# Reading a nanobody interface against a DUF4258 protein

The target is a DUF4258 domain-containing protein, and the sequence used here may cover just one domain of it. The binder is a nanobody (VHH) of 112 residues.

Target sequence: MTELRYHMEPVMDLSDSVYYRNYRLTRHSIERYIERIGSDLGNMIADLDSSWLFDARNKRAARKVSASVYKSEQSGGWALTNGNAVFIVMPENKRHVIVTTLLMEGFK

Starting nanobody: EVQLVESGGGLVQAGGSLRLSCVASGIGANINYMAWYRQPPGNERDWVATILYENINYADSVKGRFTVSRDNAKNTLYLQMNSLEPEDTATYYCWDLSRQIWGQGTLVTVSS

Predicted structure:
């Protein structure tokens, strides 16, 4: 039986990570979302729900954002985006982990 | 809807080889953005490989022994496993990065 749990609703653990669907949102990624996107956890969940796989050929992405995604991909990761927020995803041992959040345009 | 079905698991001796398949079916199915994971008995699921179209990356523990390939005409992703060790014993899963779905898994048992 797989222990990679699916959470229909966000659930916070004692380390302030949030589990949602097949993902773990780290405290760091939430802090970066709030700081860089200028919004809250509820909207982060909504943005994740509306996200699609980041295309490395995306011309709107700042070079720093594209470079960060590329670096993640070299370690087996990927990224999700809703056109504004970019969520860096790493295939860590227990879950698909959202390790940080970037702004597509690259400032903040 | 898209479905993923893994197959090819079984019993194999240490040092042996095995090839797993992951077949994607349904309208719009493809195998361009995928990952392989494995879950050893009694342990949590571990990452094995990520496939981003032509870019394929492997976990250090399998690098050089496992190779990903695919047959786009059959919408089938393969995991060729060579030089198998008892530590490779696990249920192997494929994951679709775009659709965010798992396959059902296929069990690989490596005997000493």
């Amino acid at each position: 039986m797989t222990e990679l749990r699916y959470h229909m609703e966000p659930v916070m653990d004692l380390s302030d990570s949030v589990y949602y669907r097949n993902y773990r949102l780290t405290r760091h990624s939430i802090e970066r979302y709030i700081e860089r996107i200028g919004s809250d956890l509820g909207n982060m969940i909504a943005d994740l729900d509306s996200s699609w796989l980041f295309d490395a050929r995306n011309k709107r992405a700042a070079r720093k954002v594209s470079a960060s995604v590329y670096k993640s991909e070299q370690s087996g990761g990927w990224a999700l985006t809703n056109g504004n927020a970019v969520f860096i995803v790493m295939p860590e041992n227990k879950r698909h982990v959202i390790v940080t959040t970037l702004l597509m345009e690259g400032f903040k | 809807e898209v479905q993923l079905v893994e197959s090819g698991g079984g019993l194999v001796q240490a040092g042996g080889s095995l090839r797993l398949s992951c077949v994607a079916s349904g309208i719009g199915a493809n195998i361009n953005y995928m990952a392989w994971y494995r879950q050893p008995p009694g342990n949590e699921r571990d990452w094995v490989a990520t496939i981003l179209y032509e870019n394929i990356n492997y976990a250090d523990s399998v690098k050089g022994r496992f190779t990903v390939s695919r047959d786009n005409a059959k919408n089938t992703l393969y995991l060729q496993m060579n030089s198998l060790e008892p530590e490779d014993t696990a249920t192997y899963y494929c994951w679709d990065l775009s659709r965010q779905i798992w396959g059902q898994g296929t069990l690989v048992t490596v005997s000493s």

The site on the target combines a helical stretch (E73 to S75), strand residues including Y23, W78, L80, P91 and H96, and loops carrying N22, S51 to F54, G76 and K94. The starting nanobody meets it with its three CDR loops and part of its framework. Numbering runs sequentially along each chain and follows no antibody scheme.

All structures and binding outcomes here are computed predictions, not measurements. Each variant is built on and compared with the parent, the best design up to that point.

## 1. E54D and S98R

It would seem that E54D with S98R leaves predicted affinity much lower. In the parent, the binder's E54 in CDR2 has no stable contact, and its S98 in CDR3 only grazes target L53. The variant shortens one side chain and greatly lengthens the other, and it cannot be placed confidently on the target. The sparse original contacts do not explain this, and the starting design remains the parent.

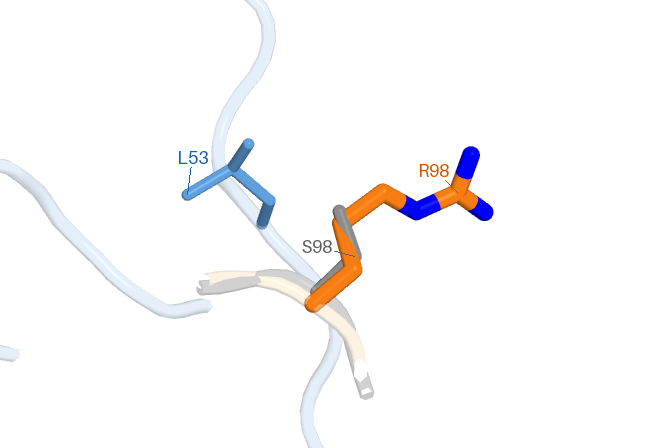
S98R near target L53, with the old side chain in gray, the new one in orange and the target in blue. Throughout, dashed lines are the polar contacts of just the one model drawn; the text counts only contacts that most of the models share.

## 2. N57L

The predicted change in binding for N57L is a large decrease. The binder's N57 in CDR2 lightly brushes target E73, Q74 and G76, and with leucine there is no reliable pose. Leucine is similar in size but cannot form side-chain hydrogen bonds, so it may suit this polar stretch poorly. The substitution is dropped.

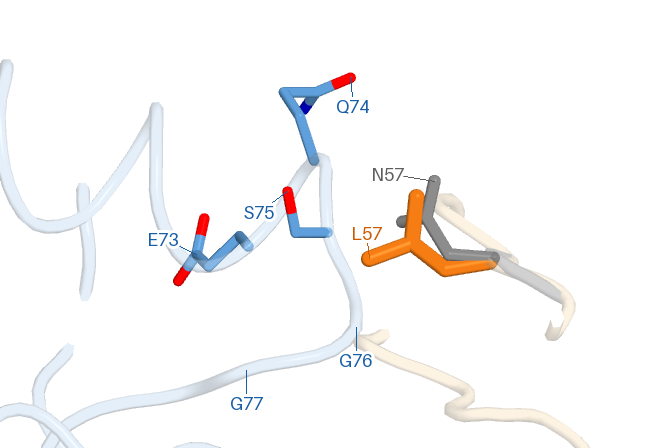
N57L, with the variant laid onto the parent's pose, beside target E73 to G77.

## 3. M34A, Y53G and S98R

Under M34A, Y53G and S98R, predicted affinity goes up. Binder positions 34 (CDR1) and 53 (CDR2) make no lasting contact before or after. R98, however, packs against target L53, which serine only grazed, plausibly using the hydrocarbon stem of its long side chain.

That contact cannot take sole credit: S98R also appears in variant 1, and removing two bulky side chains may change how the loops settle. All three substitutions pass into the new parent.

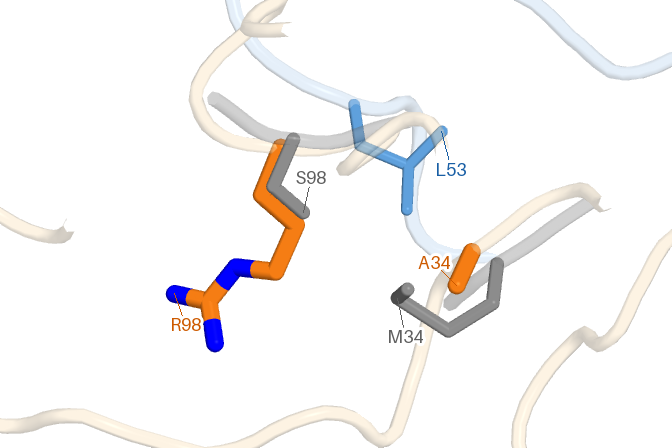
S98R and M34A, shown with target L53.

## 4. Y33N, N57I and L97I

Y33N, N57I and L97I together appear to leave predicted affinity lower. In this parent, the binder's N57 hydrogen-bonds to the backbone of target E73. Isoleucine trades that bond for packing on target Q74, S75 and G76.

In CDR3, L97 lies against target L53 and W78, whereas I97 keeps only W78, and R98 also loses L53. The binder's N33 still reaches L53 as tyrosine did, and its L52 gains target W78. The lost bond and thinner cover of L53 may outweigh the gains. The parent is retained.

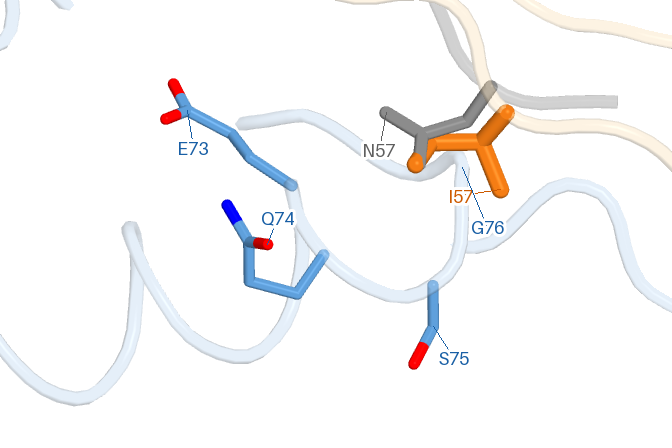
N57I beside target E73, Q74, S75 and G76.

## 5. T50N, L52Q and N57H

For T50N, L52Q and N57H, the predicted change in binding is a steep drop. All three replace CDR2 residues that engage the target. T50 hydrogen-bonds to the backbone of target G76 and packs on G76 and W78, L52 rests on target E73, and N57 bonds to that residue's backbone.

The replacements are all polar, yet no convincing complex emerges. Backbone hydrogen bonds demand precise reach and direction, which may be lost here. No single substitution can be blamed, and none is kept.

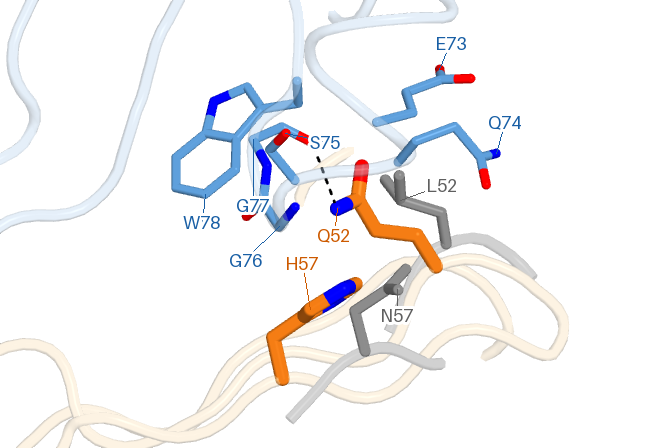
L52Q and N57H beside target E73 to W78.

## 6. L52Y

Under L52Y, predicted affinity falls sharply. The binder's leucine packs against target E73, while the tyrosine variant finds no dependable pose. Its long ring and hydroxyl may be more than this spot can hold. The parent keeps L52.

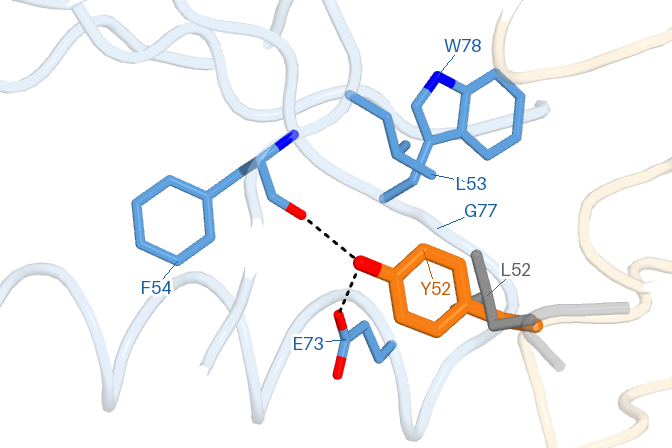
L52Y with target L53, F54, E73, G77 and W78.

## 7. L52I

It would seem that L52I also leaves predicted affinity much lower. Leucine's packing on target E73 again gives way to an uncertain placement. Isoleucine has the same atoms but branches closer to the backbone, which suggests that shape matters here more than hydrophobicity alone. The variant is set aside.

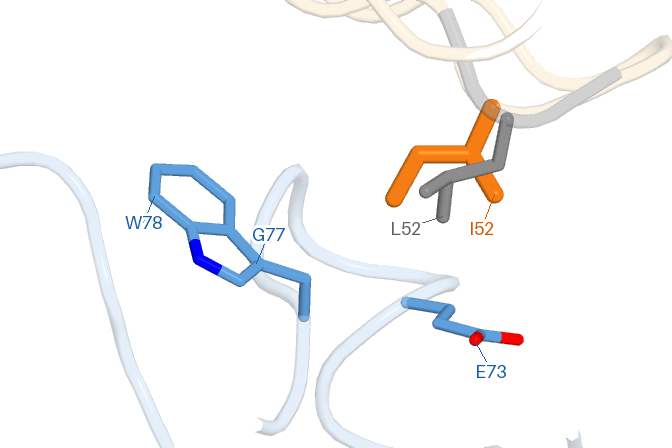
L52I with target E73, G77 and W78.

## 8. L52H

The predicted change in binding for L52H is an increase. Histidine keeps leucine's packing on target E73 and adds a hydrogen bond to it, while the binder's N57 gains packing on target S75.

This substitution is made alone, so the gain belongs to it. The likely reason is that histidine's compact, flat ring both fits the space and offers a donor to the acidic residue. H52 is carried forward.

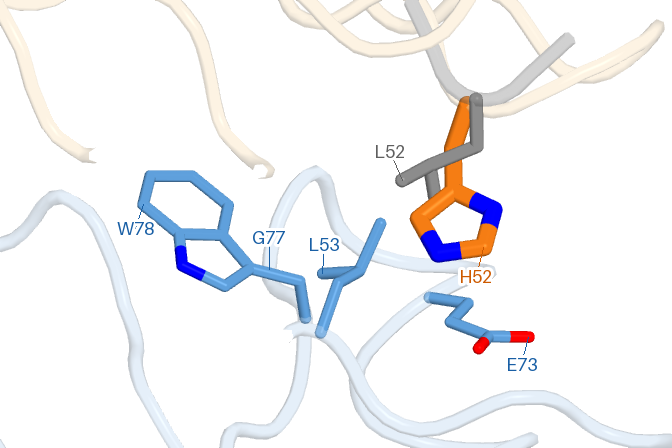
L52H with target L53, E73, G77 and W78.

## 9. E54D

Under E54D, predicted affinity holds about steady. Neither acid at binder position 54 makes a persistent contact, so shortening the side chain seems to matter little. Both substitutions from variant 1 have now been tolerated in other backgrounds, a reminder that effects can depend on context. The parent keeps E54.

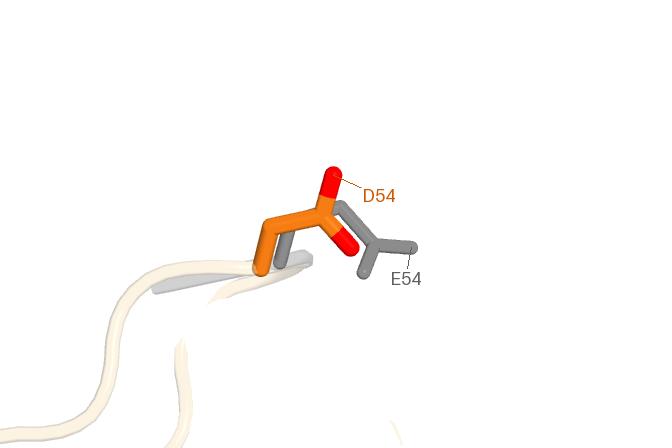
E54D, with no target residue close enough to be drawn.

## 10. Y33A, E54G and Q100P

Y33A, E54G and Q100P seem to leave predicted affinity far lower. In the parent, the binder's Y33 leans on target L53 and E54 has no steady partner. Q100, in CDR3, hydrogen-bonds to target Y23 and packs on target L80.

The variant has no trustworthy pose. Proline cannot reproduce glutamine's bond and restricts the backbone, making it a reasonable suspect, but its effect is not isolated. The parent stands.

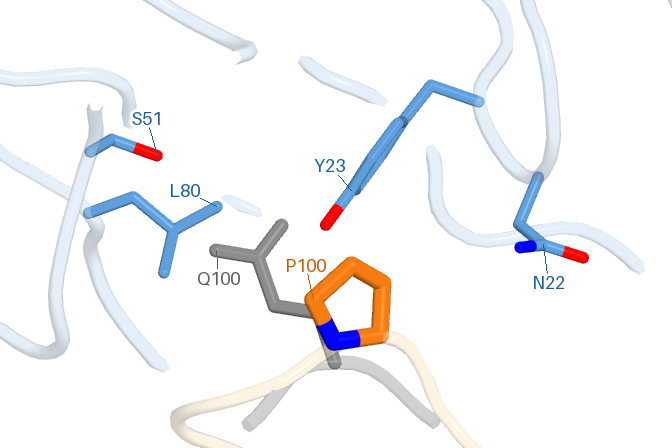
Q100P, with the variant laid onto the parent's pose, near target N22, Y23, S51 and L80.

## 11. Y33R, R98S and Q100R

The predicted change for Y33R, R98S and Q100R is a large loss of binding. The binder's Y33 and R98 both pack on target L53, and Q100 bonds to target Y23. With all three replaced, the nanobody is not docked with any confidence. Removing arginine's reach at 98 while adding long, charged side chains at 33 and 100 may unsettle this whole edge of the interface. None is adopted.

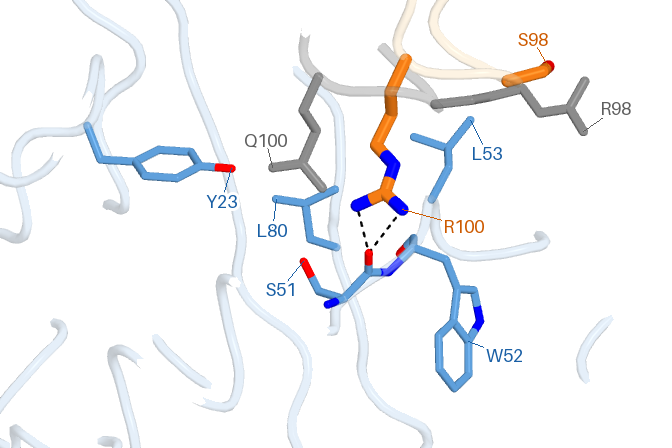
Q100R and R98S with target Y23, S51, W52, L53 and L80.

## 12. L97W

Under L97W, predicted affinity goes down steeply. The binder's L97 contacts both target L53 and W78, a hydrophobic pairing well matched to leucine. Tryptophan yields no credible pose, perhaps because its broad, rigid rings cannot fit the same space. L97 stays.

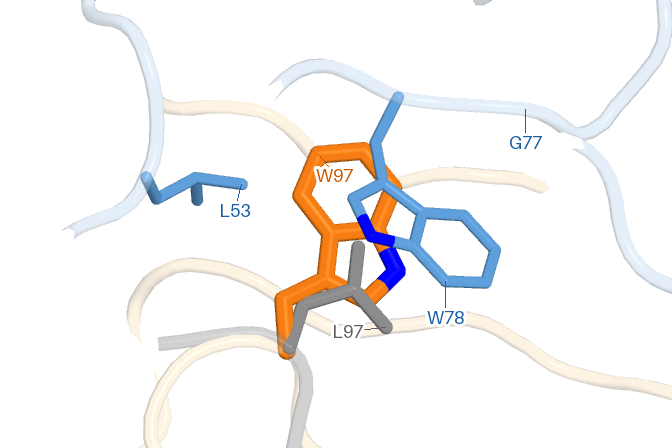
L97W with target L53, G77 and W78.

## 13. N55K, N57Q and Q100S

It would seem that N55K, N57Q and Q100S leave predicted affinity much lower. In this parent, the binder's N55 and N57 both hydrogen-bond to the backbone of target E73, and N57 also packs on target S75 and G76. Q100 still engages target Y23 and L80.

The variant's placement is unresolved. Lysine and glutamine may overshoot where the asparagines fit, and serine may fall short at 100. The parent is unchanged.

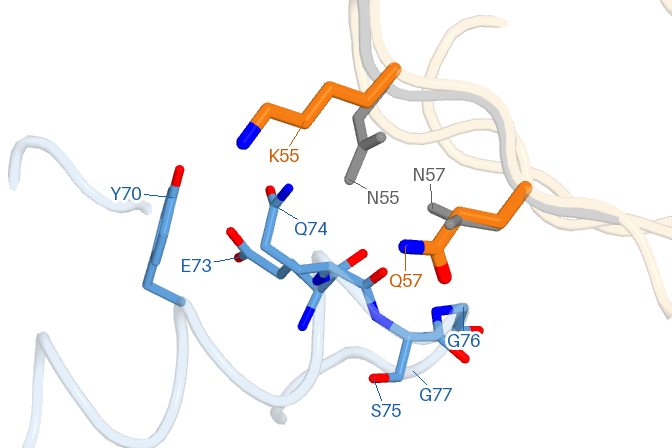
N57Q and N55K, with the variant laid onto the parent's pose, near target Y70 and E73 to G77.

## 14. T50N, N57T and Q100M

The predicted change in binding for T50N, N57T and Q100M is a large decrease. The binder's T50, N57 and Q100 hydrogen-bond to the target's G76 backbone, E73 backbone and Y23, respectively, and no reliable complex is found without them. Methionine has roughly glutamine's length but lacks its amide, and the other substitutions move their polar groups. Any of these could contribute, and all are discarded.

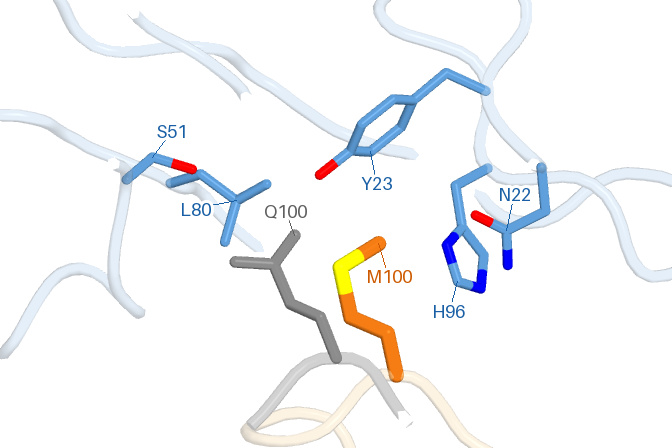
Q100M with target N22, Y23, S51, L80 and H96.

## 15. N32D and Y33S

Under N32D and Y33S, predicted affinity rises. Binder position 32 in CDR1 has no regular contact as either residue. At 33, tyrosine's packing on target L53 dwindles to a light touch from serine, while the binder's H52 gains packing on target L53 and W78.

One reading is that the smaller side chain lets histidine settle more closely against the target, though N32D may also contribute. Giving up a contact can evidently accompany a better overall prediction. Both substitutions join the parent.

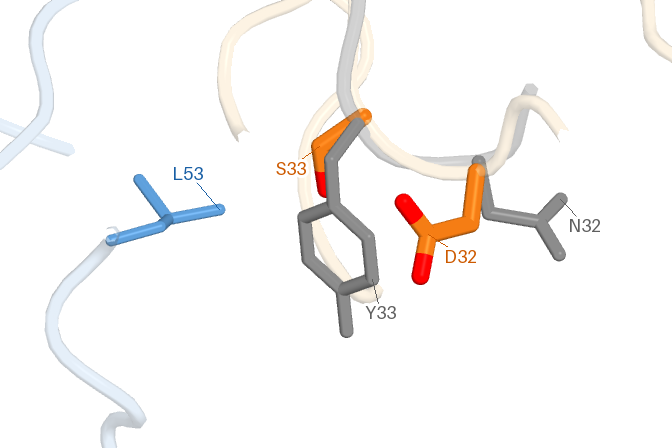
Y33S and N32D, shown with target L53.

## 16. G28N, E54D and I56K

G28N, E54D and I56K appear to leave predicted affinity about where it was. None of these CDR1 and CDR2 positions holds a contact before or after. Elsewhere, the binder's A35 gains target W78 and its R45 gains target L4, while H52 loses W78. These shifts may roughly cancel, and the parent is kept.

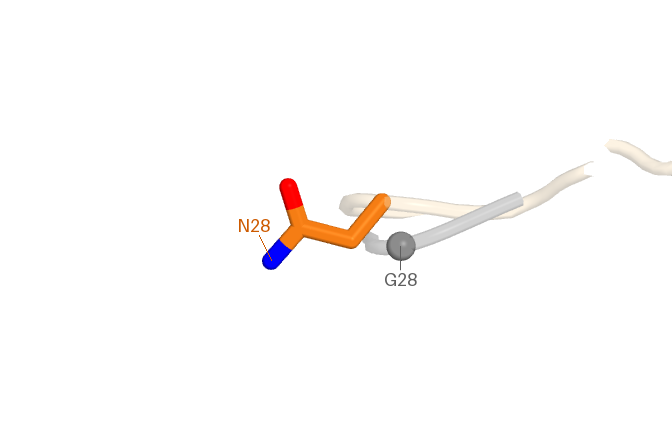
G28N, with no target residue near enough to be drawn.

## 17. L97F

The predicted change in binding for L97F is a large decrease. Phenylalanine packs on target L53 and W78 just as leucine does, and the binder's R45 and W102 even gain contact with target L4. The contacts do not explain the loss, although the larger ring may fit less comfortably. The parent keeps L97.

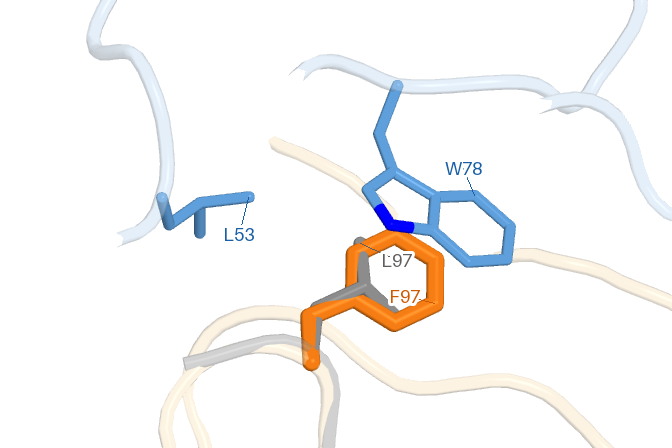
L97F with target L53 and W78.

## What the target wants from a binder

The best design is variant 15, carrying N32D, Y33S, M34A, L52H, Y53G and S98R. Its predicted binding is far better than the starting nanobody's, and its modelled interface is moderately confident.

Final nanobody: EVQLVESGGGLVQAGGSLRLSCVASGIGANIDSAAWYRQPPGNERDWVATIHGENINYADSVKGRFTVSRDNAKNTLYLQMNSLEPEDTATYYCWDLRRQIWGQGTLVTVSS

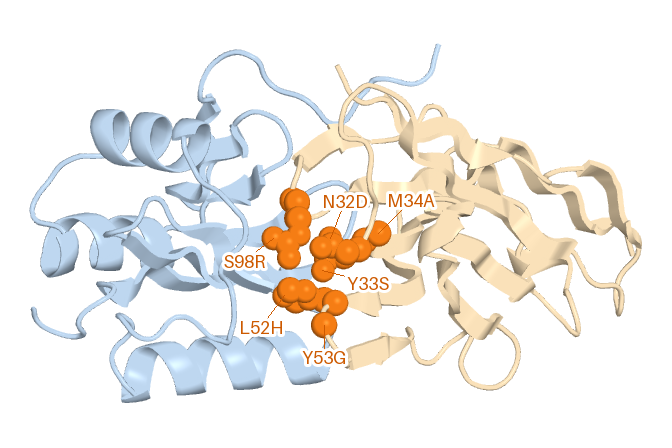
The final complex, with the target in pale blue, the binder in pale orange and the side chains that differ from the start as orange spheres.

The predictions favor compact, polar CDR2 residues along target E73 to G76. The binder's H52 hydrogen-bonds to target E73 and packs on target L53 and W78. T50 bonds to the target's G76 backbone, while N55 and N57, in the final model, bond to target Q74 and its backbone, respectively.

In CDR3, they favor leucine at 97 against target L53 and W78, with R98 also covering L53. Q100 supplies an amide that bonds to target Y23 and S51 and packs on L80. In CDR1, a small serine at 33 is favored when paired with D32.

The binder's Y37, W47, W95 and W102 form an aromatic surface that collectively meets target N22, G76, W78, P91 and H96, and its E44 rests on target K94. These positions are never varied, so their preferences are untested.

The clearest substitutions to avoid, each predicted to weaken binding on its own, are L52Y, L52I, N57L, L97W and L97F. Every variant that alters T50, N55 or Q100 also fares much worse, though always alongside other changes. Overall, the predictions favor well-placed hydrogen bonds and closely fitting side chains over added hydrophobic bulk.